# A minibinder for ubiquitin-related modifier 1

Target, fungal ubiquitin-related modifier 1: MSTISLKIEFGGGLELLFANQRSYSLSIPAIVPTNNRTTPTPPPTPDQPQEPVETKPADVTYLIHHMRDHLLKEREELFIEDDTVRPGILVLINDVDWELEGEGEYVLKDGDEVVFISTLHGG

Starting design, a 75-residue minibinder: MSAKERAELVLKYIKEDEHLARAYEKHMEKLGGISEEELLKIFEEELKKVPEEELPAMLVLMLFLMARYIEENVQ

Computed backbone of the complex, before any changes:
Amino acid sequence: MSTISLKIEFGGGLELLFANQRSYSLSIPAIVPTNNRTTPTPPPTPDQPQEPVETKPADVTYLIHHMRDHLLKEREELFIEDDTVRPGILVLINDVDWELEGEGEYVLKDGDEVVFISTLHGG
Amino acid sequence: MSAKERAELVLKYIKEDEHLARAYEKHMEKLGGISEEELLKIFEEELKKVPEEELPAMLVLMLFLMARYIEENVQ
């Protein structure tokens, strides 16, 4: 299974939700389930053969779920709302507002830098 | 606070943060030579449309408006 390496950084106090660590070097699979599952799928059995699982290249939505499931230490409602970042969190992909890059559907590339910044008052 | 003062405060906040400052510079580059004063006038006009009680929630509004302006005028 191939992986991609990412640099994740936090600002605006958001790092408090992530063990006060402002910077993470993160490896995730390059191809992921379309349902964004970040935990292992149960093994198939003869009675329940594994149906083809729809997959996609890892995107920012998958990254957000991965961060929720594996890095977030507390208060997930302050990070995620409706399967995306909470309003008032700015997302920068390689120094560009993610709205210019496709938001959650941006396909991550090896070496990408993704920065999450909470505003003081949220959105 | 006047809309002009609010625009200047937002820009100051952006420039004080390492990540926001880099984003600001990259977005200014994409805008193709607009001056900072011209940007502040554009931003000031947009801020007049925002209720004052919502402004703190939009501290990074300038980057959002720059992105939208790029989409409308440079692409």

The site centres on hydrophobic residues of the target's strands: L90, L92, V115 and I117. Around them lie acidic groups, including E9 and E113 on strands, D95 and D97 in a loop that also carries V96, and E99 beside L100 in a helix.

The binder meets this surface with two helices. Helix 2, from H19 to K30, runs across the strands and along the target's N94 to D97 loop. Helix 4 sets V60 against the target's L90 and T119, and A67 and I70 against its L100.

All structures and binding effects here are computed predictions, and experiments might show otherwise. Each mutant is compared with the parent sequence, meaning the best design so far.

## D17L

D17L ranks far lower than the starting design. D17 sits in a binder loop and only grazes the target's I117. Leucine might seem a natural partner for isoleucine, yet the mutant has no reliable bound position. So faint a contact does not explain the loss, although aspartate may help shape the loop leading into helix 2. D17 stays.

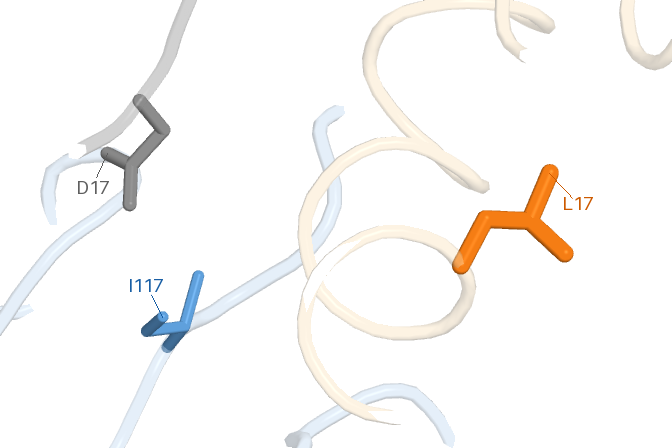
D17L is laid onto the parent's pose near target I117, with the old side chain in gray, the new one in orange and the target residue in blue. Throughout, dashed lines are the polar contacts of just the one model drawn; the discussion ignores those that don't recur across predictions.

## A23R

A23R, in helix 2, is predicted to weaken binding greatly and is dropped. The alanine's methyl group rests on L92 in a target strand, whereas the arginine mutant cannot be placed with confidence. A long, charged side chain probably finds too little room against this hydrophobic surface.

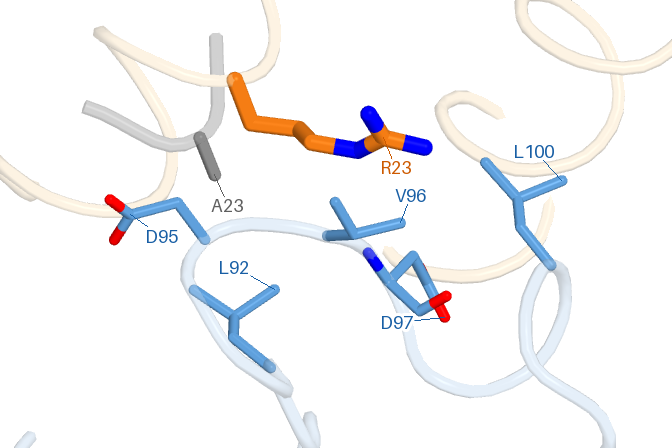
A23R is shown with target L92, D95, V96, D97 and L100.

## H27N

The H27N mutant ranks much worse. From helix 2, H27 lies against the target's V96 and D97 and hydrogen bonds to the D97 backbone. With asparagine, the binding arrangement becomes uncertain. Asparagine can also donate a hydrogen bond, but it likely lacks the reach and packing surface of the ring. The parent sequence keeps histidine.

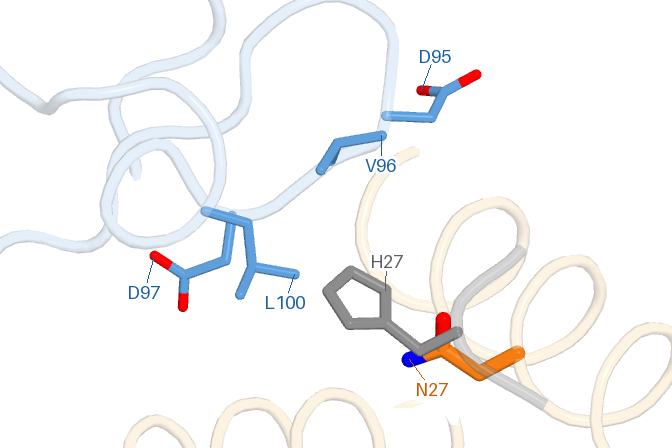
H27N appears beside target D95, V96, D97 and L100.

## L59Y

L59Y leaves the ranking essentially unchanged. Neither leucine nor tyrosine makes a lasting contact with the target from this helix 4 position, so the larger ring apparently adds nothing to the interface. The mutation is not carried forward.

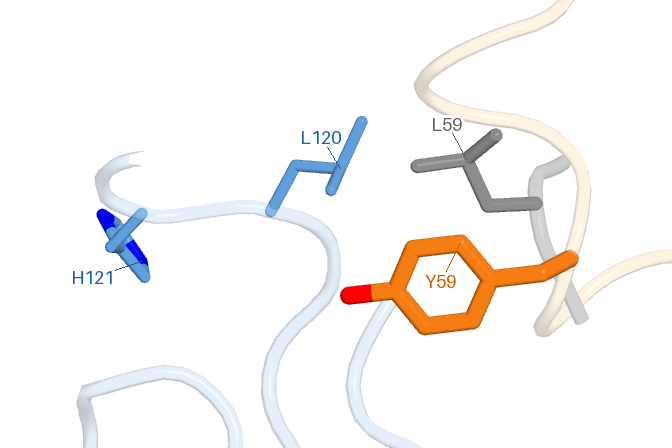
L59Y is drawn with target L120 and H121.

## V60S

V60S ranks about level with the parent sequence. Valine in helix 4 touches the target's L90 and T119, and serine keeps both partners. This spot, between a hydrophobic strand residue and a polar loop residue, seems to accept a small side chain of either character. Valine is retained.

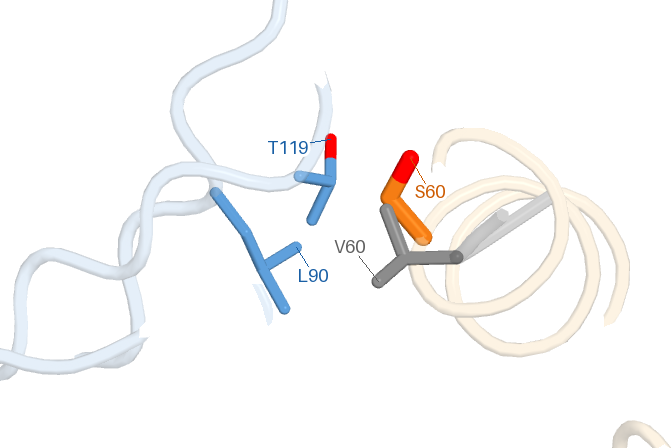
V60S is shown against target L90 and T119.

## L63A

The L63A mutant is predicted to bind far more weakly. L63, in helix 4, only brushes the target's L90 and D97, but trimming it to alanine leaves no well-defined complex. Those light contacts hardly account for so large an effect. Leucine may also fill space that supports the binder's own helices, and it stays in the parent sequence.

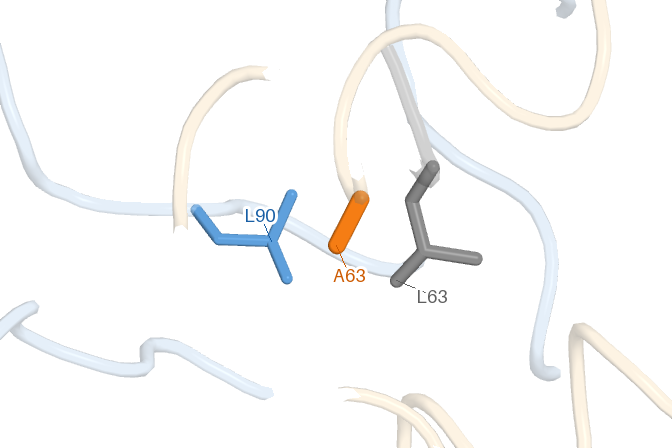
L63A is overlaid on the parent's pose beside target L90.

## K26Q

K26Q ranks lower and is set aside. K26 extends from helix 2 to hydrogen bond with the backbone of the target's N94, while lying along D95 and V96. The glutamine mutant has no dependable placement. Glutamine is shorter and neutral, so it may lose both reach and a general attraction to this acidic loop.

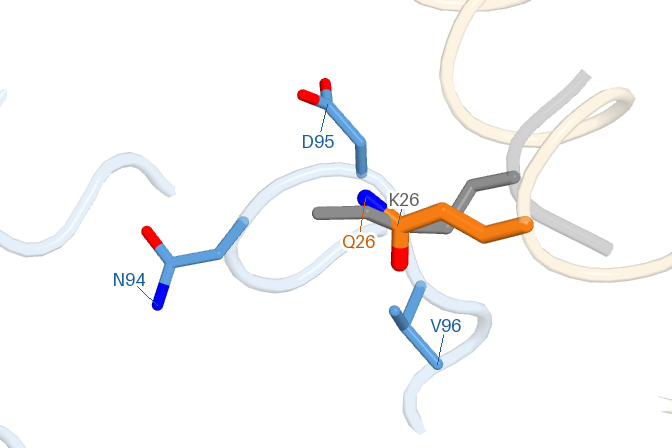
K26Q appears with target N94, D95 and V96.

## H19D

H19D is predicted to destabilize the complex severely. H19, in helix 2, hydrogen bonds to the target's E9 and rests against both E9 and V115. With aspartate, no convincing bound arrangement emerges. The likely reason is that a hydrogen bond donor gives way to a negative charge facing a glutamate, while the ring's packing is also lost. H19 remains.

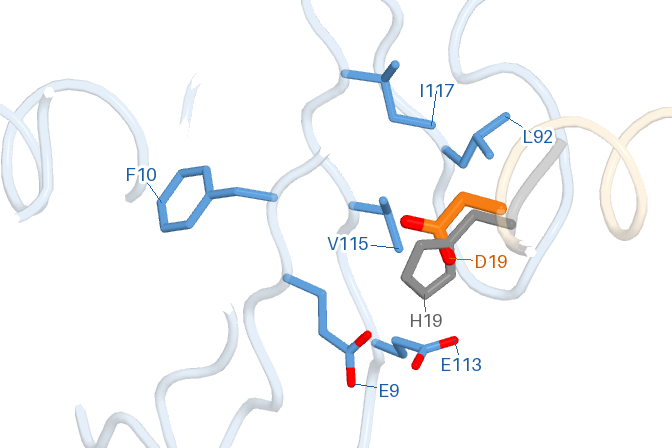
H19D is laid onto the parent's pose among target E9, F10, L92, E113, V115 and I117.

## F64M

F64M ranks higher than the parent sequence. Phenylalanine at this helix 4 position only skims the target's acidic D97 and E99, while methionine settles against G88 and L90. Its flexible, unbranched chain can probably reach a nonpolar patch that the rigid ring cannot. F64M joins the parent sequence.

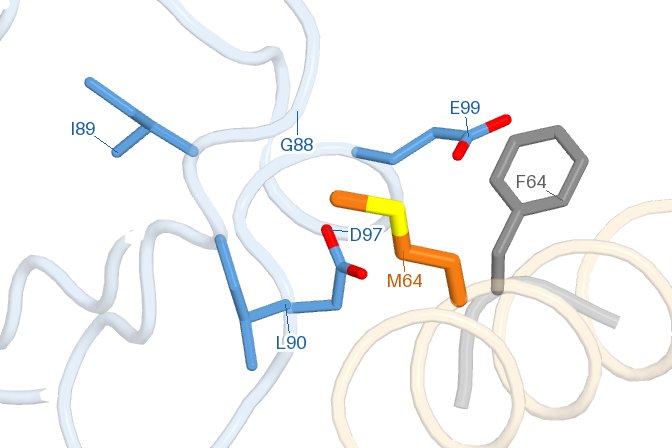
F64M is shown with target G88, I89, L90, D97 and E99.

## A23I

A23I ranks far worse than the new parent sequence. Alanine's close fit against the target's L92 gives way to a complex of uncertain geometry. Isoleucine is hydrophobic yet fails as arginine does, which suggests that size is the shared problem. Alanine, which is kept, probably lets helix 2 lie close to the strands.

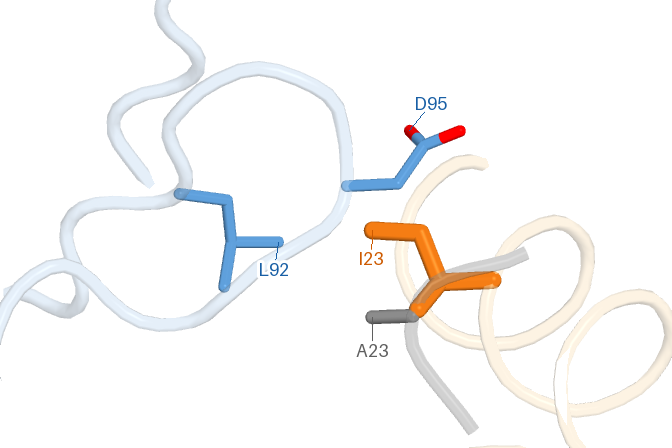
A23I is drawn next to target L92 and D95.

## R68L

R68L is predicted to weaken binding. R68, in helix 4, forms a salt bridge with the target's E99, which leucine scarcely reaches. Elsewhere, the binder's E71 gains contact with target L100, and M64 loses its contact with target L90. Removing the charge pair plausibly lets the helix shift, at some cost to its packing. Arginine stays.

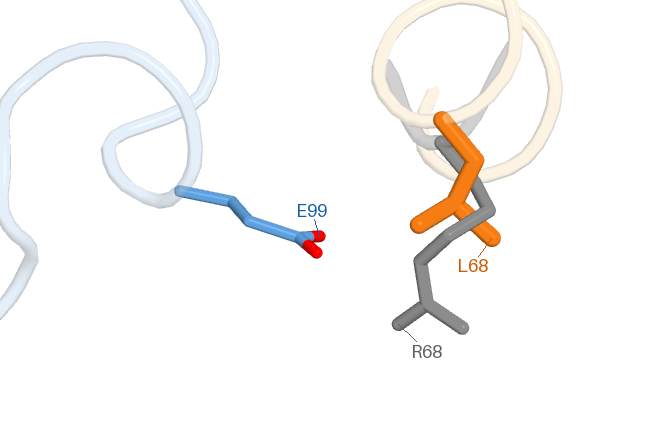
R68L appears beside target E99.

## A67M

The A67M mutant ranks much lower and is discarded. A67, in helix 4, nestles against the target's D97 and L100, and with methionine the binder has no clear seat on the target. Even a flexible side chain may be too large for this space.

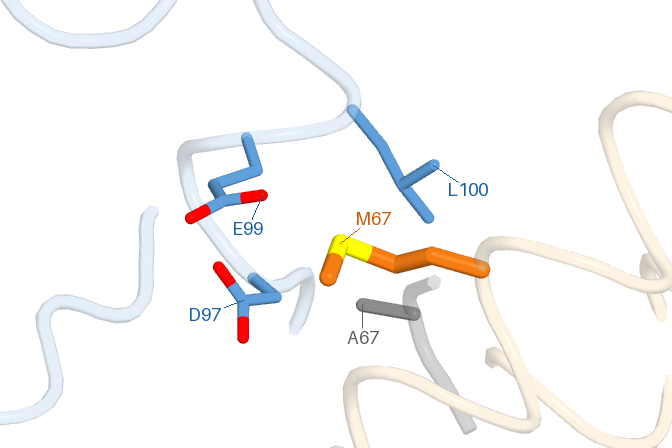
A67M is shown with target D97, E99 and L100.

## A67L

With A67L, the design is predicted to bind much more weakly. The alanine contacts with target D97 and L100 again give way to an unreliable placement. Since both branched leucine and unbranched methionine fare badly, added bulk is the likely cause. The parent sequence keeps A67.

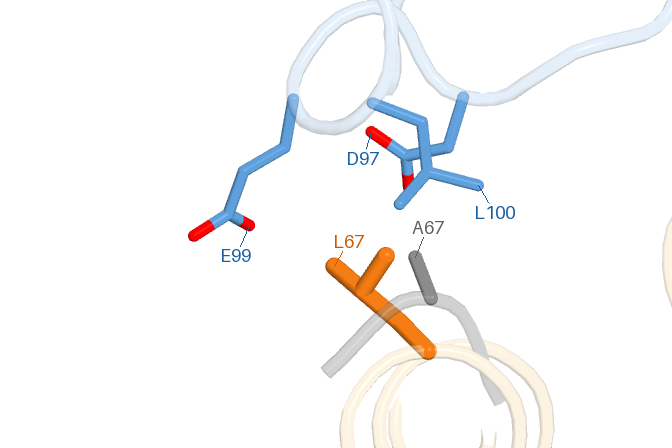
A67L is drawn among target D97, E99 and L100.

## E71K

E71K is predicted to strengthen binding greatly. E71, in helix 4, lies against the target's E99, bringing two negative charges close together. Lysine keeps the contact and reverses the charge. No salt bridge is evident, so the gain probably comes from relieving repulsion and complementing an acidic surface more broadly. E71K is carried forward alongside F64M.

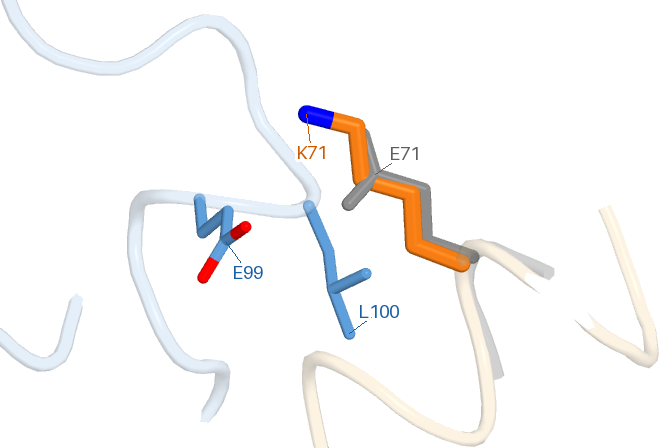
E71K appears with target E99 and L100.

## H27K

H27K ranks far lower than the updated parent sequence. Histidine still covers the target's V96 and D97 and bonds to the D97 backbone, whereas the lysine mutant has no trustworthy bound position. A positive charge near an acidic loop is evidently not enough. Together with H27N, this suggests that the ring's shape and hydrogen bond geometry matter. H27 is retained.

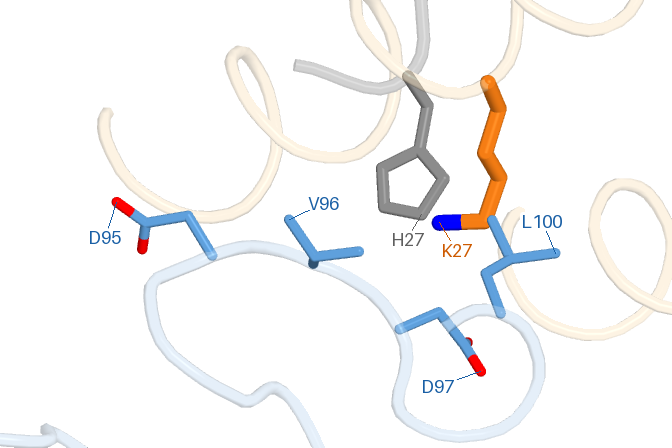
H27K is shown beside target D95, V96, D97 and L100.

## L59P

L59P ranks better and enters the parent sequence. Neither residue holds a steady contact with the target, so the contacts do not explain the gain. Proline restricts the backbone and often disrupts helices, but here it might favor a useful local shape in helix 4. That would fit the neutral result for tyrosine, which imposes no such restriction.

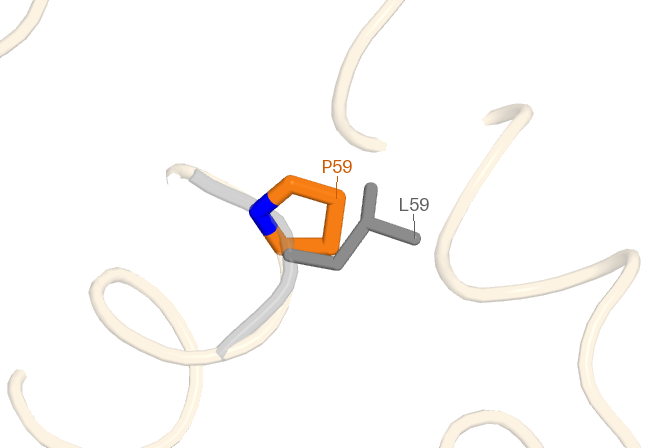
L59P is shown with no target residue close enough to draw.

## The final design

The best design combines L59P, F64M and E71K: MSAKERAELVLKYIKEDEHLARAYEKHMEKLGGISEEELLKIFEEELKKVPEEELPAMPVLMLMLMARYIKENVQ

It ranks far better than the starting design, and its interface is predicted with confidence. Helix 2 keeps its hydrogen bonds to the target's E9, N94 and D97. On helix 4, A57 meets target T119, L63 rests on L90, and M64 covers G88, I89 and L90.

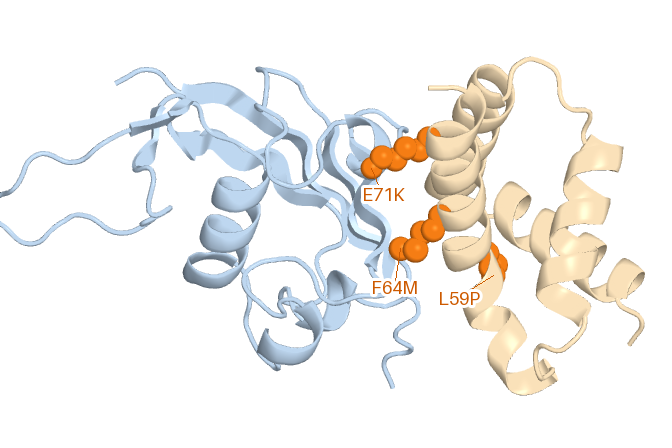
The final complex is shown with the target in pale blue, the binder in pale orange and the side chains that differ from the start as orange spheres.

## What this target wants from a binder

The predictions favor two closely seated helices, with alanine at binder position 23 against target L92 and at position 67 against D97 and L100. Hydrophobic side chains surround these points: binder L20 on target I117, L63 and a flexible M64 on L90, and I70 on L100. Position 60 accepts valine or serine.

Along helix 2, the favored hydrogen bonding residues are histidine at 19 for target E9, lysine at 26 for the N94 backbone and histidine at 27 for the D97 backbone. Near target E99, positive side chains are preferred, with arginine at 68 and lysine at 71. Aspartate at 17 and proline at 59 are also favored, despite little or no direct contact.

The predictions argue against bulk at 23 or 67, negative charge facing the target's E9 or E99, trimming L63 to alanine, and assuming that one polar side chain can stand in for another at 26 or 27.